Scientist: The site has a phenylalanine on a loop that both binder helices lie against. The protein is 5-formyltetrahydrofolate cyclo-ligase from Lactobacillaceae, and we start from a 63-residue minibinder.

Target: MDKVSFRKKQIDIMEEFMKSDQAQKEINEVYLKLFDDSGFKAAKSIGITLSMGSEIPTFPIIKECWDLGKEVYIPKTFKDYSMTFVQYTKDTELETSSFGVREPKNYQTDVLNPPELIIAPGLAFSEDKKARLGFGAGYYDRYLAQYPTKTVALALSRQYYLQTQWPVFVLDKPIDQIISVAKDA

Starting binder: HELTEEEQEIIRILTDLMEILNERIIELFRNMDPNDPDEWKLLARLIKMFYAAEDIQFAIVPR

Predicted starting complex, target first:
């Protein structure tokens, strides 16, 4: 199955799953697993998205980072599919991108590329290849080619695959670690 | 939202192109002379073509 078809299918699965009580239980478990992770504990700067729609909510993670004294960086994206990480604080002014994602209005200062640890977004993740299926724009693959750093993905049960189900290309960047409730089952 | 039959065909053609480009990029990584600037220029062009195909696929699918 090509990536486009798989993304459409995966989006539908997640829209339905995220309505369930099970999804909320898994989200809470994934937060706890992340906060216990040694790489997360050690990192002083965290790259993370401001989540939308049927994604795992990221603000509880951001708040925990701030409570622990970690710096949080969120992406600003550009028309050429490049990306930069900008510090996110309680005073950061936001705007909405063409994709509906909240982004910092000021991206001239407080920039860090890369943060020490990036929590990478995705629709699906596979253990055998450490593959990430993103939303299709290739921002993270391009970014990590230029700015290598540690990456972690958070995967609910319906996002986690033991064997990759979509094509993986040489330019697709693997995730260093996938944190999922499905690993402990 | 469902893709039309034409959109599905375009996606399949672009996927085939991305597979060809992927194999060519791998071959170049394995065999290129790192001191030859023309081979670096070729690699950059192939990468650019790969992402252009992916960008067209992304434009076809509504968000």
């Amino acid at each position: 199955m090509d990536k486009v078809s798989f993304r459409k299918k995966q989006i539908d699965i997640m829209e339905e799953f995220m309505k369930s009580d099970q999804a909320q239980k898994e989200i809470n478990e994934v937060y706890l697993k992340l906060f216990d992770d040694s790489g997360f504990k050690a990192a002083k700067s965290i790259g993370i998205t401001l989540s939308m729609g049927s994604e795992i909510p990221t603000f509880p993670i951001i708040k925990e980072c701030w409570d622990l004294g970690k710096e949080v960086y969120i992406p600003k994206t550009f028309k050429d599919y490049s990306m930069t990480f900008v510090q996110y604080t309680k005073d950061t002014e936001l705007e909405t991108s063409s994709f509906g994602v909240r982004e910092p209005k000021n991206y001239q200062t407080d920039v860090l590329n890369p943060p020490e640890l990036i929590i990478a977004p995705g629709l699906a993740f596979s253990e055998d290849k450490k593959a990430r299926l993103g939303f299709g724009a290739g921002y993270y693959d391009r970014y990590l080619a230029q700015y290598p750093t540690k990456t972690v993905a958070l995967a609910l049960s319906r996002q986690y695959y033991l064997q990759t189900q979509w094509p993986v290309f040489v330019l697709d960047k693997p995730i260093d670690q996938i944190i999922s409730v499905a690993k402990d089952a | 939202h469902e893709l039309t039959e034409e959109e599905q065909e375009i996606i399949r053609i672009l996927t085939d192109l991305m597979e060809i480009l992927n194999e060519r990029i791998i071959e170049l990584f394995r065999n290129m002379d790192p001191n030859d600037p023309d081979e670096w220029k070729l690699l950059a062009r192939l990468i650019k073509m790969f992402y252009a195909a992916e960008d067209i696929q992304f434009a076809i699918v509504p968000r």

Colleague: That is target Phe169. Every structure and outcome we discuss is a computed prediction, with no measurement behind it.

Scientist: In the binder, Tyr51 rests against target Arg142 and Leu171, and Phe58 against target Phe99, Phe135, Gly136 and Ala137. What do p.Tyr51Leu and p.Phe58Thr do?

Colleague: The design scores far below the starting sequence, which remains the parent. Leu51 keeps only Leu171, and Thr58 trades its packing for a hydrogen bond to the Gly136 backbone. Losing both rings probably uncovers too much surface.

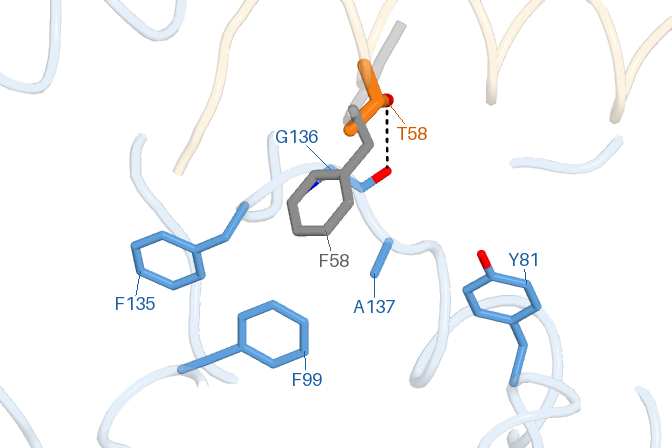
p.Phe58Thr near target Phe99, Phe135, Gly136 and Ala137, with the old side chain gray, the new orange and the target blue. Each close-up shows one of several predicted models, with close polar atoms joined by dashes; the discussion ignores those that don't recur across predictions.

Scientist: And p.Glu19His with p.Tyr51Trp? Binder Glu19 touches target Phe169, and Tyr51 sits as before.

Colleague: This scores above the parent sequence and replaces it. His19 adds target Pro167, while Trp51 adds target Asp141. Both rings plausibly cover more surface, though their contributions cannot be separated.

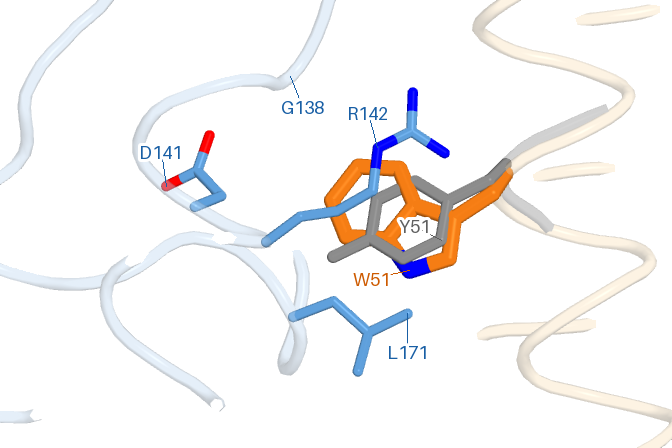
p.Tyr51Trp beside target Asp141, Arg142 and Leu171.

Scientist: Next are p.Ile26Arg and p.Phe58Lys. Binder Ile26 meets target Val170, and Phe58 now lies against target Tyr81, Phe99, Gly136 and Ala137.

Colleague: It scores far below the parent sequence, and no reliable complex is predicted. Positive charges probably suit these largely nonpolar patches poorly.

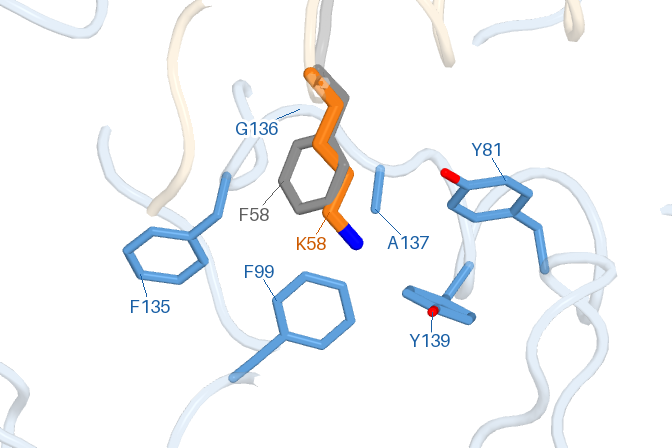
p.Phe58Lys among target Tyr81, Phe99, Phe135 and Ala137.

Scientist: What about p.Leu3Phe and p.Asp55Ser? Binder Leu3 grazes target Lys8, while Asp55 touches target Tyr81 and forms a salt bridge with Arg142.

Colleague: The result is about level, so the parent sequence stays. Phe3 reaches target Val4 and Lys8, and Ser55 keeps Tyr81 and hydrogen-bonds to Arg142. Binder Glu54 loses its salt bridges, so gains and losses may cancel.

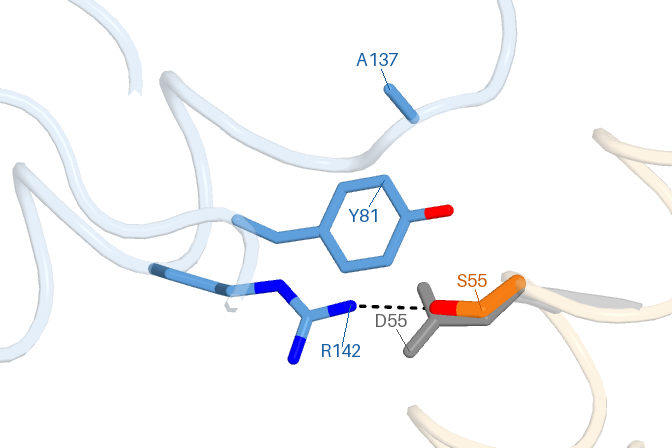
p.Asp55Ser next to target Tyr81 and Arg142.

Scientist: Now p.Met18Gln, p.Asp55Asn, p.Phe58Leu and p.Val61Met. Binder Met18 touches target Phe169 and Val61 touches target Val4, with Asp55 and Phe58 placed as before.

Colleague: Again it scores about even, and nothing is kept. Gln18 holds Phe169, Asn55 keeps Tyr81 without the salt bridge, and Leu58 covers just Gly136 and Ala137. Met61 extends to target Arg7 and Lys8, perhaps compensating.

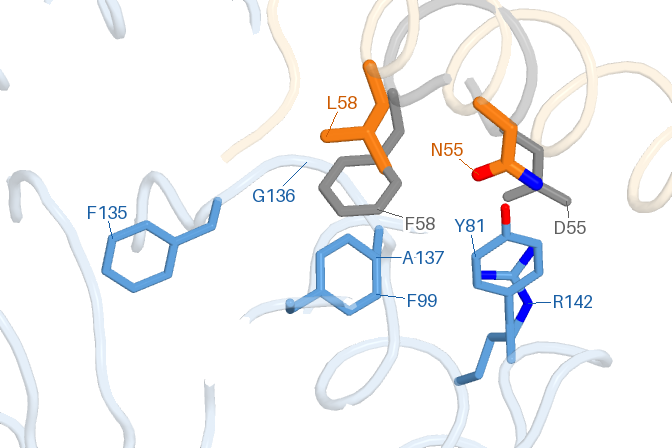
p.Phe58Leu and p.Asp55Asn near target Tyr81, Gly136, Ala137 and Arg142.

Scientist: Binder Glu54 pairs with target Lys3 and Arg7 but sits near the like charge of Asp172, and binder Arg63 touches target Phe135. How do p.Glu54Gly and p.Arg63Glu fare?

Colleague: They leave the standing essentially unchanged and are dropped. Gly54 brushes target Gly136, and Glu63 has no lasting contact. Relief from repulsion may offset the lost interactions.

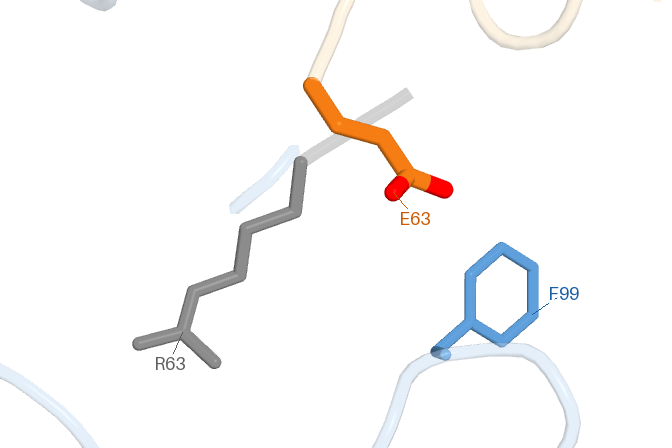
p.Arg63Glu near target Phe99, with the old binder overlaid on the new pose.

Scientist: Take p.Glu2Tyr and p.Trp51Phe. Binder Glu2 has no stable target contact, while Trp51 spans target Asp141, Arg142 and Leu171.

Colleague: That pair scores below the parent sequence. Tyr2 finds no partner either, and Phe51 loses Asp141. The smaller ring is the likelier cause, though it is not isolated.

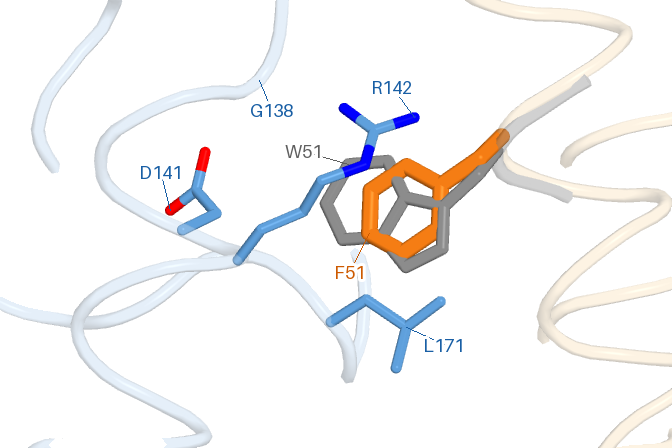
p.Trp51Phe beside target Asp141, Arg142 and Leu171.

Scientist: What if p.Asp55Ser comes with p.Val61Glu? Binder Asp55 still meets target Tyr81 and Arg142, and Val61 meets target Val4.

Colleague: The design scores above the parent sequence, and both mutations carry forward. Ser55 again hydrogen-bonds to Arg142, while Glu61 keeps Val4 and forms a salt bridge with target Arg7, which binder Glu54 releases. Since Ser55 earlier came with no net gain, I suspect the new charge pair helps.

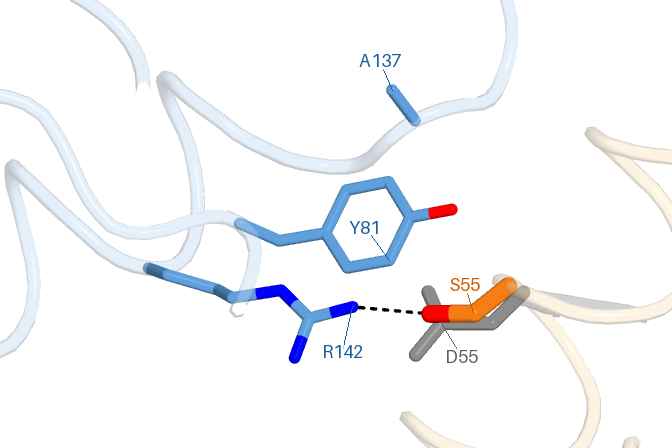
p.Asp55Ser with target Tyr81, Ala137 and Arg142.

Scientist: Consider p.Ile11Val, p.Ile25Glu, p.Phe50Trp and p.Trp51Gln. Binder Ile11 touches target Val4, Ile25 target Val170, Phe50 target Phe169 and Leu171, and Trp51 target Arg142 and Leu171.

Colleague: This scores far below the parent sequence, with no trustworthy placement. A charge beside Val170 and the loss of the ring at 51 are both plausible causes.

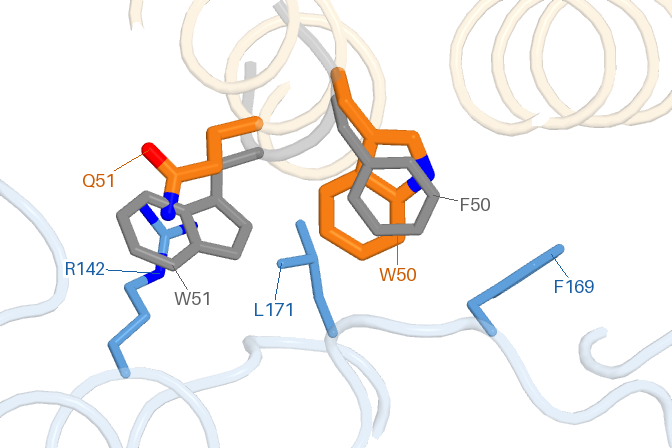
p.Phe50Trp and p.Trp51Gln near target Arg142, Phe169 and Leu171, with the variant overlaid on the earlier pose.

Scientist: Neither Leu3 nor Trp40 of the binder now holds a target contact. What happens with p.Leu3Phe and p.Trp40Arg?

Colleague: They score on a par with the parent sequence, which stands. Phe3 again reaches target Val4 and Lys8, and Arg40 makes no lasting contact. Both positions seem peripheral.

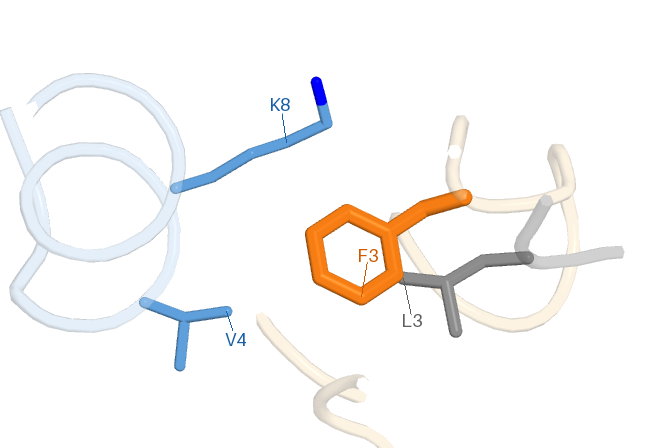
p.Leu3Phe beside target Val4 and Lys8.

Scientist: Then p.Ile26Thr, p.Ile47Thr, p.Ser55Gly and p.Phe58Thr? Binder Ile26 touches target Val170, Ile47 target Leu171, Ser55 target Tyr81 and Arg142, and Phe58 the patch around target Phe99 and Gly136.

Colleague: Together they score below the parent sequence. Thr26 only skims Val170, Thr47 keeps Leu171, Gly55 loses both partners, and Thr58 retains just Gly136, with a backbone hydrogen bond. The smaller side chains probably leave the interface underfilled.

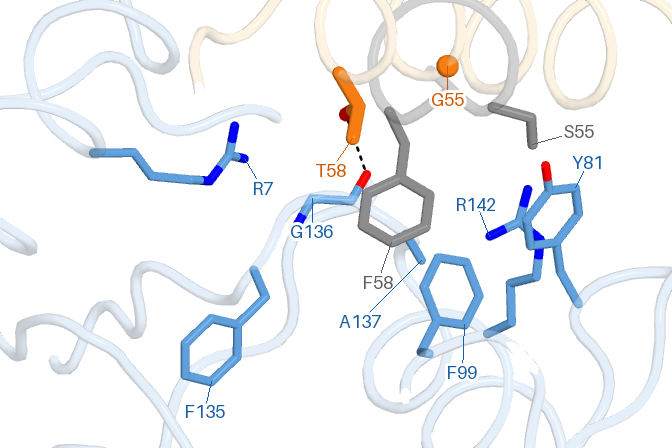
p.Phe58Thr and p.Ser55Gly near target Tyr81, Phe99, Gly136 and Arg142.

Scientist: How about p.Ile10Glu, p.Ile11Leu, p.Thr15Asn and p.Glu54Asn? Binder Ile10 has no regular partner, Ile11 touches target Val4, Thr15 grazes target Asp2, and Glu54 is left near target Asp172.

Colleague: Scoring above the parent sequence, this design takes its place. Glu10, Leu11 and Asn15 make little or no contact. Asn54 hydrogen-bonds to the target Gly136 backbone, and binder Trp51 gains target Gly138 and Asp141. Trading repulsion for a hydrogen bond may help, but four mutations share the result.

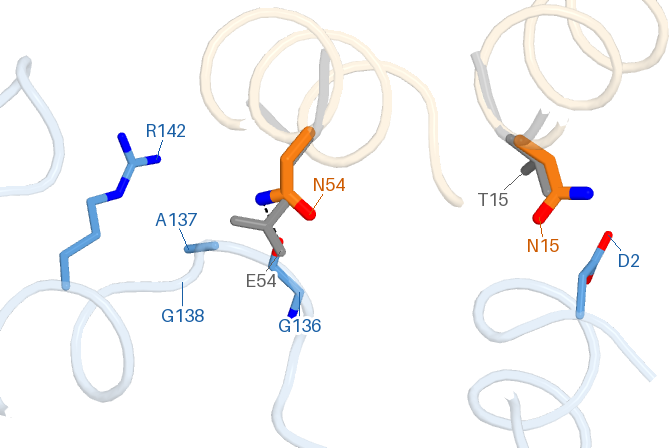
p.Glu54Asn and p.Thr15Asn with target Asp2, Gly136 and Gly138.

Scientist: Binder Ile47 rests on target Leu171, and Gln57 on target Val4. What of p.Ile47Ala and p.Gln57Phe?

Colleague: The design scores below the parent sequence. Both new residues keep those partners, so their contacts don't explain it. Binder Met18 does lose target Phe169, and His19 loses target Pro167, suggesting a shifted fit.

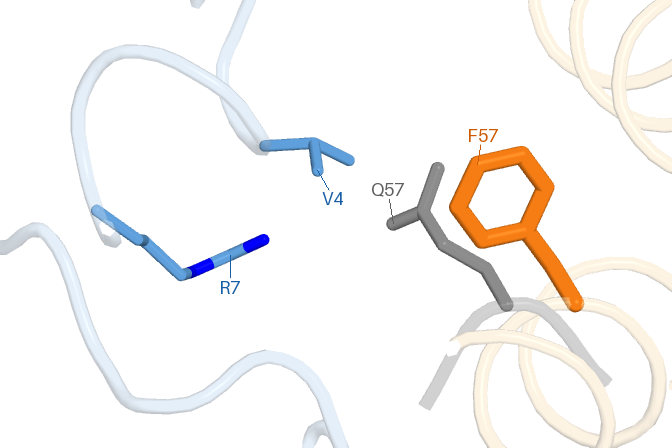
p.Gln57Phe beside target Val4 and Arg7.

Scientist: And p.Phe50Trp with p.Glu61His? Binder Phe50 lies against target Phe169 and Leu171, and Glu61 touches target Val4 and pairs with Arg7.

Colleague: These also score below the parent sequence. Trp50 keeps both partners, whereas His61 holds neither. The lost contacts at 61 may be responsible, though the bulkier ring could contribute.

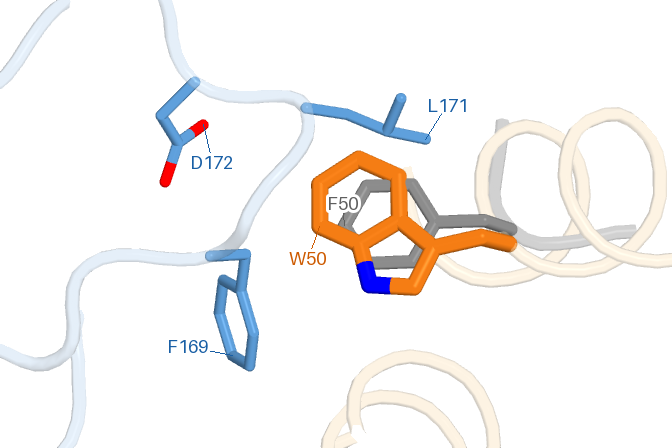
p.Phe50Trp near target Phe169, Leu171 and Asp172.

Scientist: Now p.Asn15His, p.Phe50Ile, p.Trp51Thr and p.Gln57Gly. Binder Asn15 skims target Asp2, Gln57 touches target Val4, and the rings at 50 and 51 flank target Leu171.

Colleague: It scores far below the parent sequence, and the binder cannot be placed with confidence. Removing both rings probably strips the interface core, and glycine may loosen the helix.

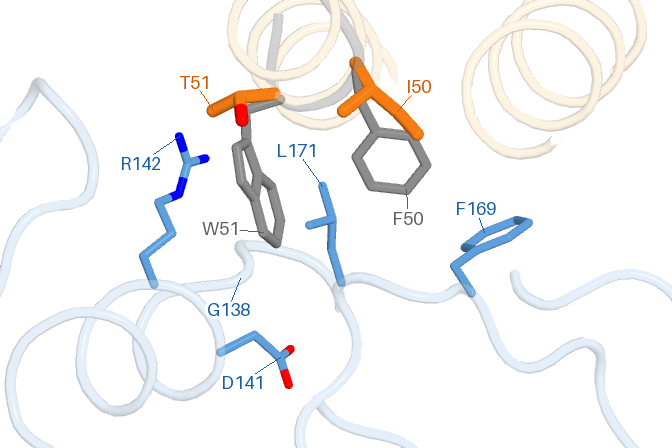
p.Trp51Thr and p.Phe50Ile near target Arg142, Phe169 and Leu171, with the variant overlaid on the earlier pose.

Scientist: What do p.Ser55Asp and p.Glu61Gln do? Binder Ser55 hydrogen-bonds to target Arg142, and Glu61 pairs with target Arg7.

Colleague: They roughly tie with the parent sequence, which is retained. Asp55 restores the Arg142 salt bridge, while Gln61 hydrogen-bonds to Arg7 and the target Phe135 backbone. One charge pair seems to substitute for the other.

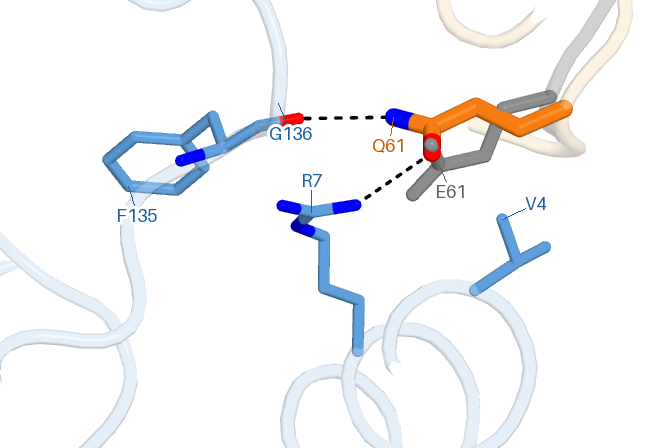
p.Glu61Gln among target Val4, Arg7 and Phe135.

Scientist: Which design comes out best?

Colleague: The one carrying p.Ile10Glu, p.Ile11Leu, p.Thr15Asn, p.Glu19His, p.Tyr51Trp, p.Glu54Asn, p.Asp55Ser and p.Val61Glu. It scores far above the start, with a confidently predicted interface.

Its sequence is: HELTEEEQEELRILNDLMHILNERIIELFRNMDPNDPDEWKLLARLIKMFWAANSIQFAIEPR

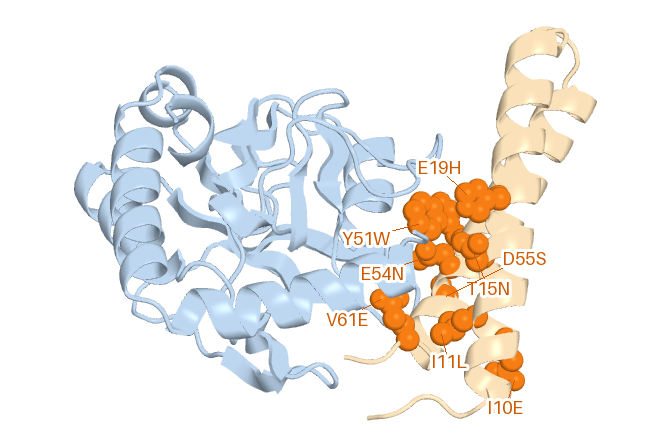
The final complex, with the target pale blue, the binder pale orange and the changed side chains as orange spheres.

Scientist: So what does this target want?

Colleague: The predictions favor nonpolar and aromatic cover for target Phe169, Val170 and Leu171, supplied by binder Met18, His19, Ile25, Ile26, Ile47 and Phe50, with Asn22 hydrogen-bonding to the Val170 backbone. They favor tryptophan at binder 51, reaching from Leu171 to target Asp141 and Arg142, and a sizeable hydrophobic residue at 58 over target Gly136 and Ala137.

Around that core, they favor polar partners: binder Asn54 for the Gly136 backbone, serine or aspartate at 55 for Arg142, and glutamate or perhaps glutamine at 61 for target Arg7. Mutations always came in groups, so individual roles are inferred, but the predictions argue against charges facing Val170, a smaller residue at 51, and threonine or lysine at 58.